# Designing a Nanobody Against a HemY Homolog: Nineteen Variants Worked Through

The target is a homolog of the E. coli HemY protein from Enterobacteriaceae; the sequence shown may be one domain of it.

Target sequence: MGDRPLLWSTLGQSLMKHGEWQEATLAFRAALKQRPDAYDYAWLADALDRLHQPEEAATMRRDGLMLTLQNNNPPQ

The binder is a nanobody, and its starting design is the first parent sequence. Residues in both chains are numbered sequentially, not by an antibody scheme.

Starting binder sequence: EVQLVESGGGLVQAGGSLRLFCAASGFLSRDYDAAWLRQAPGKRREWVALILESGYKFYADSVKDRFTISRDNAKNTVSLQMNSLKPEDTAIYFCARRLDDGRFLWGQGTQVTVSS

Predicted complex (target, then binder):
Amino acid sequence: MGDRPLLWSTLGQSLMKHGEWQEATLAFRAALKQRPDAYDYAWLADALDRLHQPEEAATMRRDGLMLTLQNNNPPQ
Amino acid sequence: EVQLVESGGGLVQAGGSLRLFCAASGFLSRDYDAAWLRQAPGKRREWVALILESGYKFYADSVKDRFTISRDNAKNTVSLQMNSLKPEDTAIYFCARRLDDGRFLWGQGTQVTVSS
């Protein structure tokens, strides 16, 4: 696969499941470098919380939230 | 079904203040992320302020130090205090709140008009 963001995201999720939080951040950052994704931001934030980095986690959650809100419309 | 209702909009002179409120019409099981967004005529919708479930707050650069987002869990409301208003703040302001399933519930919007 030429574009591998899903593979990086899947790897990150597996690493989270096994408690490898620092390695998970590397995988999610690799996915996000290729394209923004709200779920990967949320996963990265969870990993950062496990690493006791709550301010960076909040920033990643902001970025995921901004992306989600950008793609949603108010009701008509 | 739960609905969000914005209130507190209106006409105000430049330099003035308004406080917007966003209330749920029914039961919400817990507080999640909430946001205020705005859309000026002829412009794209932009986020203005966010409050995370954790309580961390974020603001767009254009409103930083002038606007304050707050949440009142007892009243199940989110508010936006807007100080030092400028004509460029004129817009329809929307409230959004995240649901348990990850979707956002939106209000209908409230008009804020700031005259010179």
């Amino acid at each position: 696969m030429g574009d591998r963001p899903l593979l990086w995201s899947t790897l990150g999720q597996s690493l989270m499941k096994h408690g490898e939080w620092q390695e998970a951040t590397l995988a999610f950052r690799a996915a996000l470098k290729q394209r923004p994704d709200a779920y990967d931001y949320a996963w990265l934030a969870d990993a950062l919380d496990r690493l006791h980095q709550p301010e960076e986690a909040a920033t990643m959650r902001r970025d995921g939230l901004m992306l989600t809100l950008q793609n949603n419309n108010p009701p008509q | 079904e739960v609905q969000l209702v914005e209130s507190g909009g209106g006409l105000v002179q430049a330099g003035g203040s308004l406080r917007l409120f966003c209330a749920a019409s029914g039961f919400l099981s817990r507080d999640y992320d909430a946001a205020w967004l705005r859309q000026a005529p002829g412009k794209r919708r932009e986020w203005v302020a966010l409050i995370l479930e954790s309580g961390y707050k974020f603001y767009a650069d254009s409103v930083k130090d002038r606007f304050t987002i707050s949440r009142d869990n007892a009243k199940n409301t989110v508010s936006l205090q807007m100080n030092s208003l400028k004509p460029e703040d004129t817009a329809i302001y929307f409230c959004a709140r995240r649901l348990d399933d990850g979707r956002f519930l939106w209000g209908q919007g409230t008009q804020v008009t700031v005259s010179s």

Every structure and ranking below is a computed prediction; no binding has been measured in an assay.

## 1. R98->K and G102->T

Both positions lie in CDR3 of the binder. How does a variant with R98->K and G102->T rank against the parent sequence?

Result: The two rank about level, so the parent sequence stays as it is. R98 makes only slight contact with target L65, and K98 does the same, perhaps because the positive charge is kept. G102 has no lasting target contact, whereas T102 rests against Y39 and its backbone hydrogen-bonds to N72. Unchanged D101 also reaches Y39. These added contacts bring no predicted gain, and the contacts do not explain why.

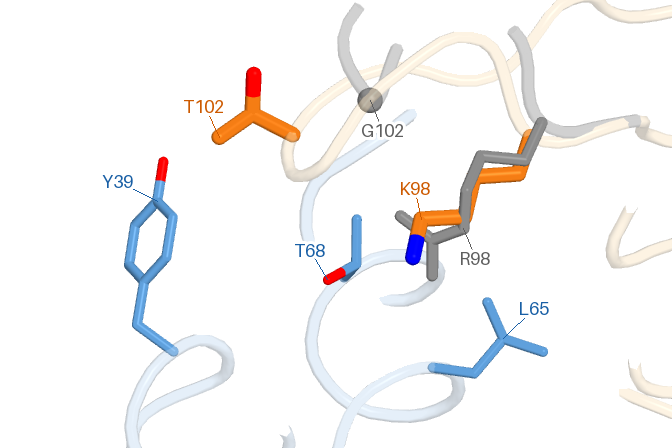
Close-up of R98->K and G102->T, the old binder laid onto the new pose, with old side chains gray, new ones orange and target residues Y39, L65 and T68 blue. In every panel, a dashed line is a polar contact in that particular model; the text goes by what most predictions agree on, which may be fewer bonds.

## 2. D101->N and G102->T

These are neighbors in CDR3. What happens when D101->N and G102->T are made together?

Result: No real change in rank is predicted, and neither substitution is carried forward. In the parent sequence, D101 and G102 have no steady partner on the target. In the variant, N101 and T102 both touch Y39, a helix residue. D101->N also removes a negative charge, but Y39 is uncharged, so that loss need not matter much here. Once more, new contacts alone do not lift the ranking.

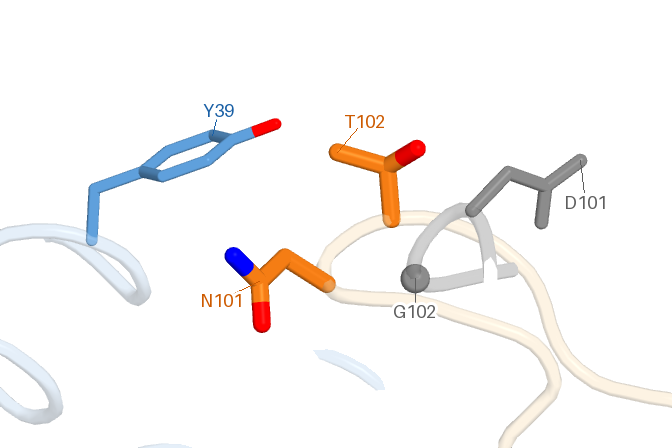
Close-up of D101->N and G102->T, the old binder laid onto the new pose, with target residue Y39.

## 3. A96->Q and F104->E

Both substitutions fall in CDR3, and both introduce polar side chains. Does the variant with A96->Q and F104->E hold its place?

Result: It ranks far lower, and the parent sequence is kept. F104 lies against L65, T68 and L69 on the target helix; E104 loses all three and hydrogen-bonds to N72 instead. Q96 makes fuller contact with L69 than A96 did, and R98 now reaches L65. A likely reason for the loss is that a charged side chain suits this largely greasy patch poorly, though the pair was tested only together.

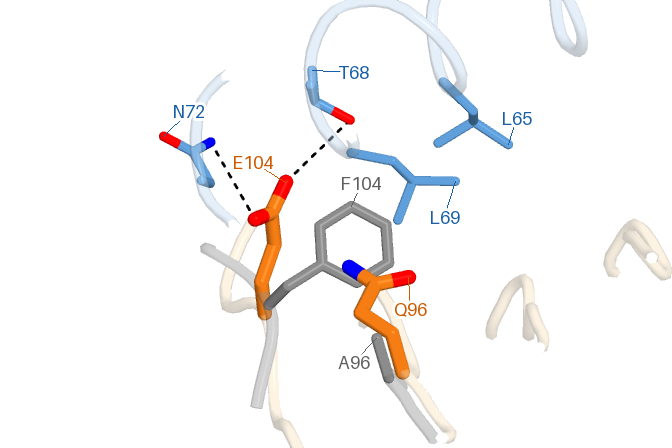
Close-up of F104->E and A96->Q, with target residues L65, T68, L69 and N72.

## 4. L50->I and Y56->R

Here both positions are in CDR2. One substitution, L50->I, swaps similar greasy side chains; the other, Y56->R, trades an aromatic ring for a positive charge. Where does the variant rank?

Result: Lower than the parent sequence, which is retained. L50 touches target R62 and L65, but I50 keeps only L65. Y56 lies against E55 and A58; R56 holds both and adds a salt bridge to E55. The charge pairing is sensible chemistry, yet it evidently does not make up for what the two substitutions cost, perhaps including the aromatic surface of Y56.

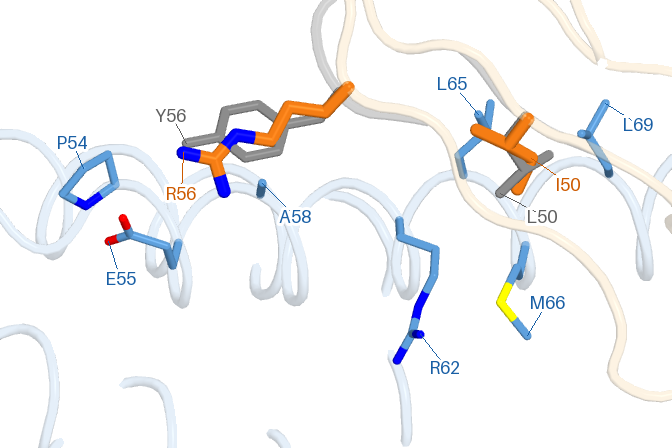
Close-up of Y56->R and L50->I, with target residues P54, E55, A58, R62, L65, M66 and L69.

## 5. L52->R and F58->L

CDR2 is changed again, this time with L52->R and F58->L. Is the variant a match for the parent sequence?

Result: A large predicted loss follows, and the parent sequence stands. L52 sits on A58, while F58 covers A58, T59 and R62. No trustworthy placement is predicted for the variant, so the contacts of R52 and L58 cannot be read. One plausible contribution is the charge brought by R52 to a spot where a greasy side chain had met small, apolar A58.

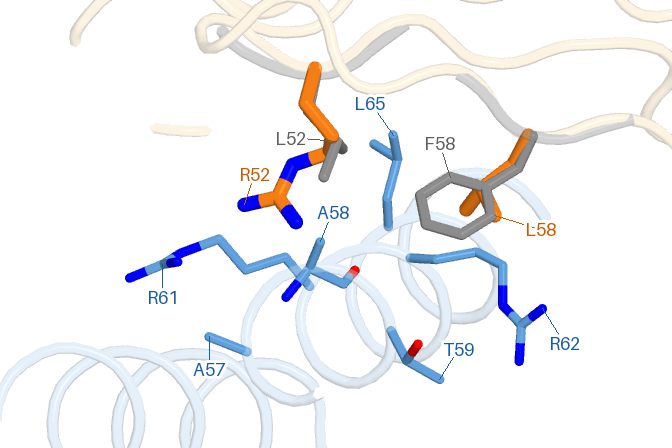
Close-up of F58->L and L52->R, the variant laid onto the parent's pose, with target residues A57, A58, T59, R61, R62 and L65.

## 6. L52->W and R98->Y

L52->W, in CDR2, keeps a greasy character but adds bulk. R98->Y, in CDR3, replaces a charge with an aromatic ring. What does the pair do?

Result: The variant falls far below the parent sequence, so neither substitution is adopted. L52 had met A58, and R98 had made slight contact with L65. The model does not settle on how the variant would dock, leaving the new contacts unknown. The larger W52 may be hard to fit where L52 sat, but R98->Y could equally be at fault.

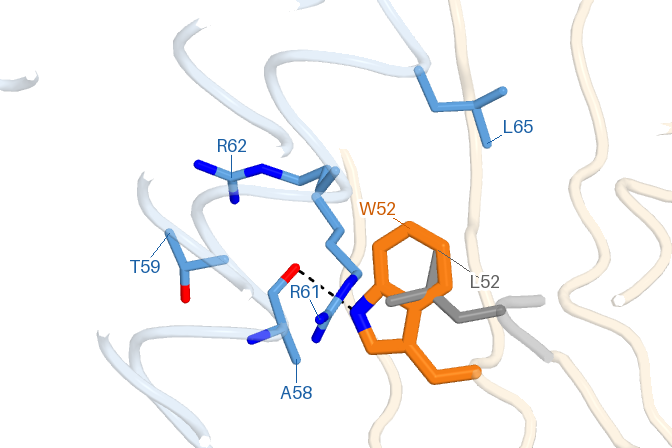
Close-up of L52->W, with target residues A58, T59, R61, R62 and L65.

## 7. Y56->L and F58->N

Two aromatic residues of CDR2 are replaced at once, by Y56->L and F58->N. How well does the variant do without them?

Result: It ranks far lower, and the parent sequence goes on unchanged. Y56 had rested on E55 and A58, and F58 on A58, T59 and R62. With no dependable docked structure for the variant, nothing can be said about what L56 or N58 touches. Losing two aromatic surfaces at neighboring parts of the interface is a reasonable explanation, but the share of each is unresolved.

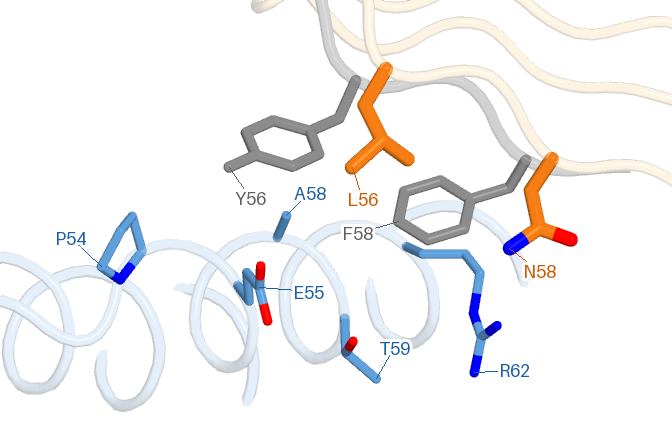
Close-up of F58->N and Y56->L, with target residues P54, E55, A58, T59 and R62.

## 8. D33->S and F58->P

D33->S removes a negative charge from CDR1, while F58->P puts a proline into CDR2. Can the variant keep up?

Result: Again the predicted loss is large, and the parent sequence remains. D33 had touched L65; F58 had covered A58, T59 and R62. The prediction gives no firm position for the variant on the target. Proline is smaller than phenylalanine and has no aromatic ring, which may leave that part of the helix poorly covered. D33->S is not tested separately, so its effect is unknown.

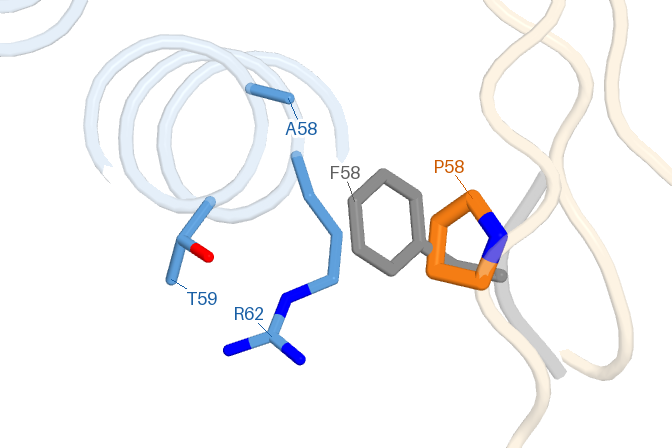
Close-up of F58->P, with target residues A58, T59 and R62.

## 9. A35->L and F58->V

A35->L enlarges a small CDR1 side chain, and F58->V shrinks a large one in CDR2. Do the two balance?

Result: They do not; the variant ranks far lower and the parent sequence is kept. A35 had grazed L69, whereas F58 had made broad contact with A58, T59 and R62. How the variant would sit is too uncertain to list new contacts. V58 is greasy but smaller and not aromatic, so lost surface is a fair inference. Whether L35 helps or harms is hidden by the pairing.

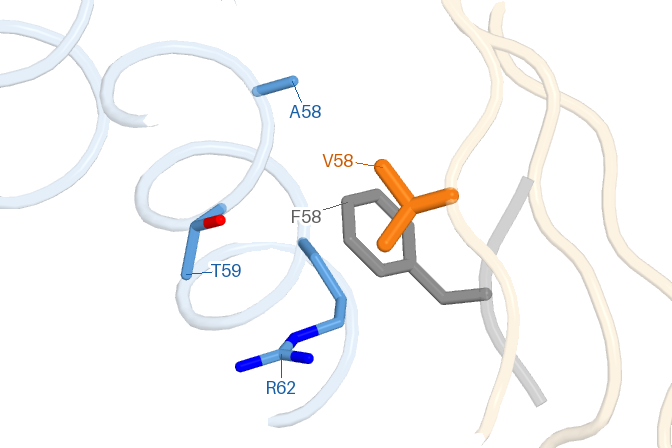
Close-up of F58->V, with target residues A58, T59 and R62.

## 10. L50->Q and F58->S

In this CDR2 pair, L50->Q and F58->S, both greasy side chains become polar. What is the consequence?

Result: The variant drops far down the ranking, and the parent sequence is retained. L50 had met R62 and L65, and F58 had met A58, T59 and R62. No convincing complex is predicted, so Q50 and S58 cannot be assigned partners. Polar replacements probably give up greasy contact with the target helix, though the loss cannot be divided between them.

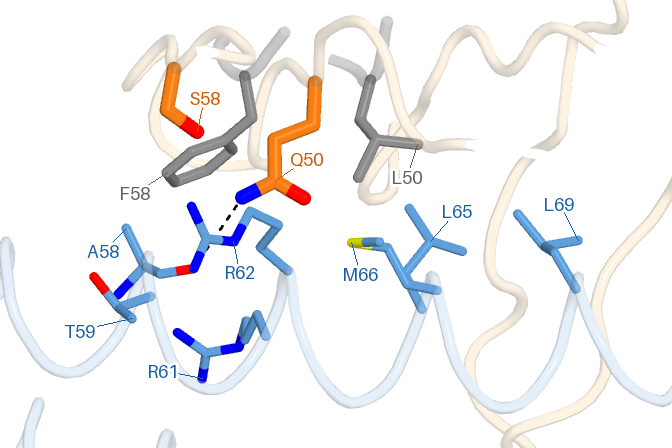
Close-up of L50->Q and F58->S, with target residues A58, T59, R61, R62, L65, M66 and L69.

## 11. L52->Y and F104->M

L52->Y puts an aromatic residue into CDR2, and F104->M takes one out of CDR3. Does this exchange pay?

Result: Far from it: the variant has a large predicted loss, and the parent sequence stays. L52 had touched A58; F104 had spanned L65, T68 and L69. The variant's position on the target is not predicted with any assurance. Y52 is bigger and more polar than leucine, which may suit the contact with A58 badly, but the contribution of M104 cannot be separated.

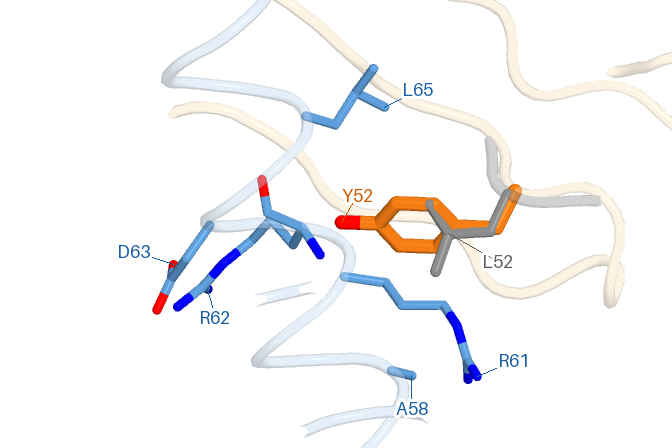
Close-up of L52->Y, the variant laid onto the parent's pose, with target residues A58, R61, R62, D63 and L65.

## 12. F58->V and F104->V

The same substitution is made in two loops: F58->V in CDR2 and F104->V in CDR3. How does the variant fare?

Result: It ranks far lower, leaving the parent sequence in place. F58 had covered A58, T59 and R62, and F104 had covered L65, T68 and L69. The model offers no reliable view of the variant's contacts. Two large side chains shrink together, so reduced greasy surface may explain the loss. The result does not show whether either valine would be tolerated alone.

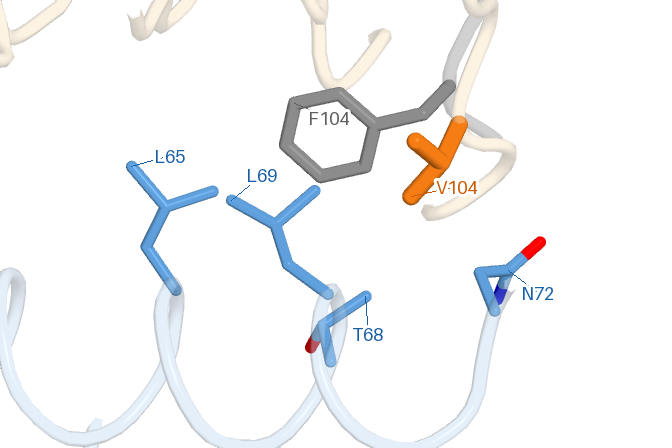
Close-up of F104->V, with target residues L65, T68, L69 and N72.

## 13. F58->K and A96->Y

F58->K brings a positive charge to CDR2, and A96->Y adds an aromatic ring to CDR3. Where does this leave the variant?

Result: Far below the parent sequence, which is not altered. F58 had contacted A58, T59 and R62, while A96 had only brushed L69. Since the predicted docking is unsettled, the contacts of K58 and Y96 remain unknown. K58 would bring a positive charge to a site that includes positively charged R62, a likely disadvantage, but Y96 may also contribute.

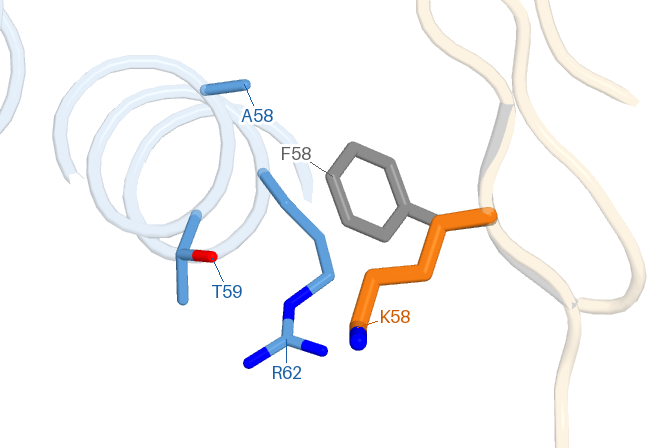
Close-up of F58->K, the variant laid onto the parent's pose, with target residues A58, T59 and R62.

## 14. Y56->M and F104->Y

Y56->M removes an aromatic ring from CDR2; F104->Y keeps the ring in CDR3 but adds a polar hydroxyl. Is that a mild change?

Result: Not by prediction: the variant ranks far lower, and the parent sequence carries on. Y56 had lain on E55 and A58, and F104 on L65, T68 and L69. No docked arrangement emerges clearly enough to describe the new contacts. The added hydroxyl may sit poorly beside L65 and L69, while the loss of Y56's ring may matter too.

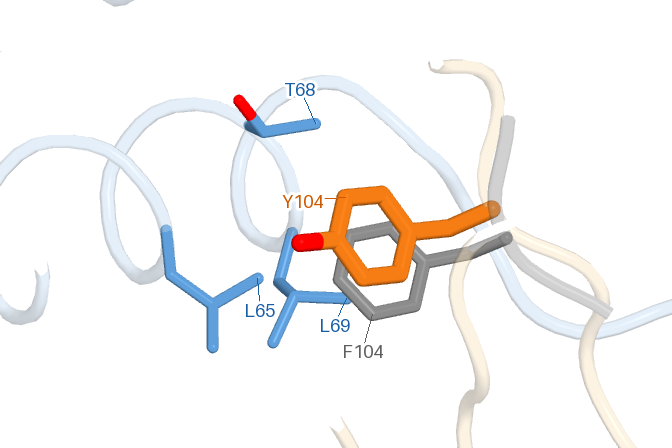
Close-up of F104->Y, with target residues L65, T68 and L69.

## 15. A35->G and R98->I

A35->G trims CDR1 to its smallest residue, while R98->I makes a CDR3 position greasy. What is the net effect?

Result: The variant ranks lower, and the parent sequence is unchanged. A35's slight touch on L69 disappears with G35. I98 makes firmer contact than R98, reaching L65 and L69, but F104 loses those same two residues and gains N72. The greasy contact thus seems to be moved rather than added, which may be why I98 brings no benefit.

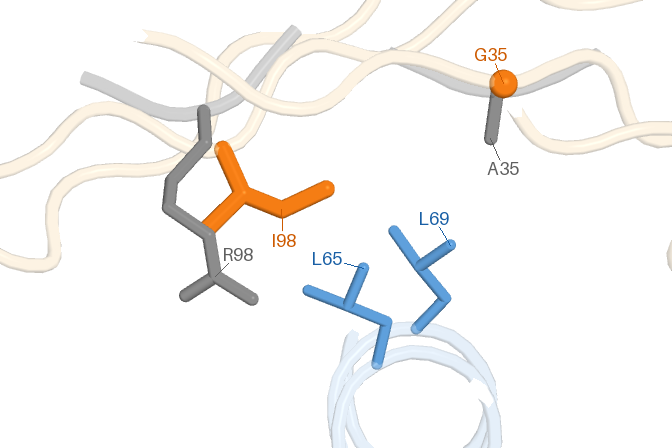
Close-up of R98->I and A35->G, with target residues L65 and L69.

## 16. A35->I and D101->N

A35->I enlarges a CDR1 side chain, and D101->N removes a charge from CDR3. How does the variant compare?

Result: It ranks higher, and both substitutions enter the parent sequence. A35 had barely met L69; I35 sits against L65 and L69. R98 also gains L65, and F104 gains N72. N101 has no steady target contact, just as D101 had none. Greater greasy surface at position 35 is the likelier source of the predicted gain, although D101->N was not tested alone.

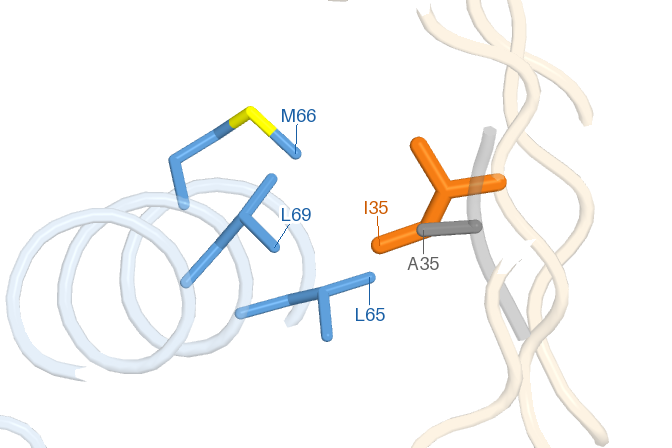
Close-up of A35->I, with target residues L65, M66 and L69.

## 17. G102->T and F104->V

Two CDR3 substitutions, G102->T and F104->V, are now made in the updated parent sequence. Do they help in this setting?

Result: Yes, the variant ranks higher, and both are carried forward. G102 had slight contact with T68 and N72; T102 touches Y39 and its backbone hydrogen-bonds to N72. F104 had covered L65, T68, L69 and N72, and V104 keeps all but L65. N101 now meets Y39, with a backbone hydrogen bond to T68, and L52 reaches R61. D33 loses L65 and F58 loses T59. The new polar contacts may outweigh the lost greasy surface, but the pair cannot be split.

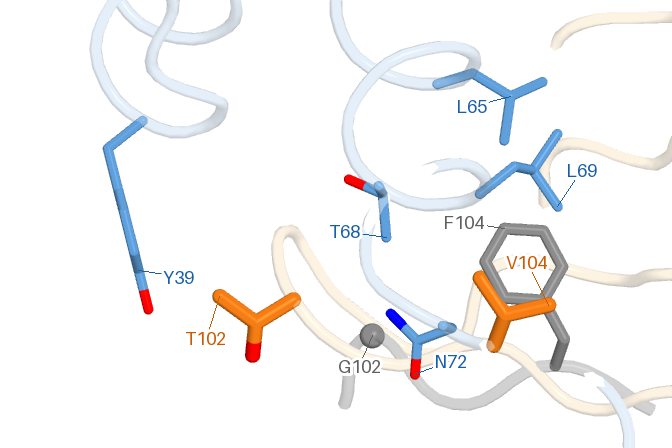
Close-up of F104->V and G102->T, with target residues Y39, L65, T68, L69 and N72.

## 18. S29->V and L50->F

S29->V is in CDR1 and L50->F in CDR2; each makes its position greasier or larger. What follows?

Result: A predicted gain, and the parent sequence takes on both. Neither S29 nor V29 has a steady target contact. L50 had met R62 and L65; F50 keeps them and adds M66 and L69. L37 gains P74, and R45's side chain hydrogen-bonds to the backbone of L69 and Q70. In exchange, I35 loses M66, L52 loses R61 and V104 loses T68. F50's larger aromatic surface probably accounts for much of the gain, though S29->V was not tested separately.

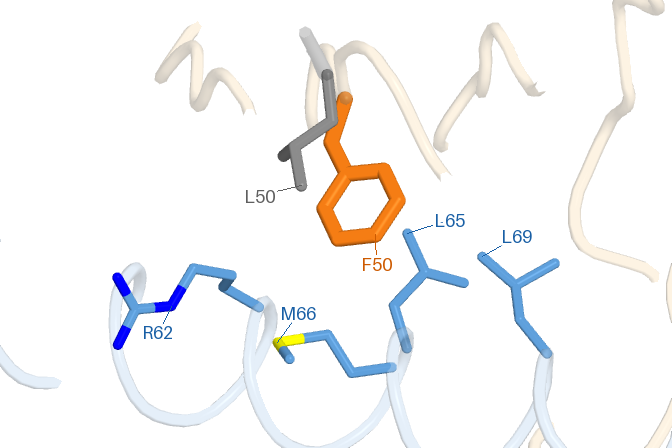
Close-up of L50->F, with target residues R62, L65, M66 and L69.

## 19. L28->T and R98->K

L28->T makes a CDR1 position polar, while R98->K keeps a positive charge in CDR3. Does the ranking move?

Result: Hardly at all; the variant is on a par with the parent sequence, which is kept. Neither L28 nor T28 has a steady target contact. R98 and K98 both lie against L65, in keeping with their similar character. L37 loses its contact with P74, with no clear effect on rank.

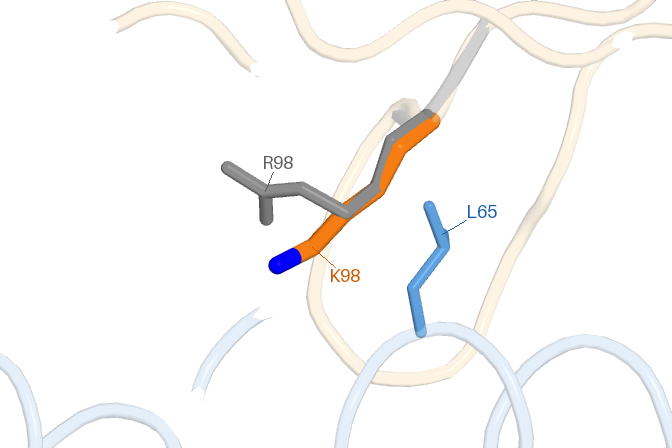
Close-up of R98->K, with target residue L65.

## The overall best

The best sequence is the parent left standing after variant 19. It differs from the starting design by S29->V, A35->I, L50->F, D101->N, G102->T and F104->V, and it ranks far higher, with a confidently predicted interface.

Overall best binder sequence: EVQLVESGGGLVQAGGSLRLFCAASGFLVRDYDAIWLRQAPGKRREWVAFILESGYKFYADSVKDRFTISRDNAKNTVSLQMNSLKPEDTAIYFCARRLDNTRVLWGQGTQVTVSS

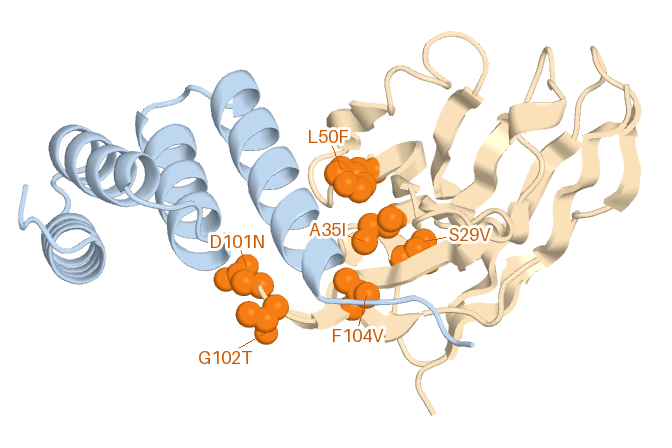
The whole final complex, with the target pale blue, the binder pale orange and the side chains that differ from the start shown as orange spheres.

## What this target wants from a binder

The predictions favor a greasy binder surface along the target helix, centered on L65 and L69. Position 35 does well with isoleucine, and position 50 with phenylalanine; isoleucine and glutamine at 50 appear only in lower-ranked pairs. Beside them, L52 meets A58, and arginine, tryptophan and tyrosine there all accompany large losses. Keeping leucine is the safer choice.

Aromatic residues are favored at 56 and 58, where Y56 meets P54, E55 and A58, and F58 meets A58, T59 and R62. Every replacement tried at either position came in a lower-ranked pair, so the pattern is consistent even though no single effect is isolated.

Position 104 depends on its surroundings: valine accompanies a loss beside F58->V but a gain beside G102->T in the improved parent. Glutamate, methionine and tyrosine appear only in losing pairs. N101 and T102 suit the edge near Y39, T68 and N72, where polar contacts and backbone hydrogen bonds supplement the greasy center. At 98, lysine is about as good as arginine, while isoleucine and tyrosine appear only in lower-ranked pairs.

Framework residues L37, R45, W47, F94 and W106 also contribute, chiefly around M66, L69 and the N72 to P75 loop. They were never varied, so keeping them is prudent rather than proven. Above all, the predictions advise against placing charge in the greasy center, shrinking F58, or judging a substitution by its added contacts alone.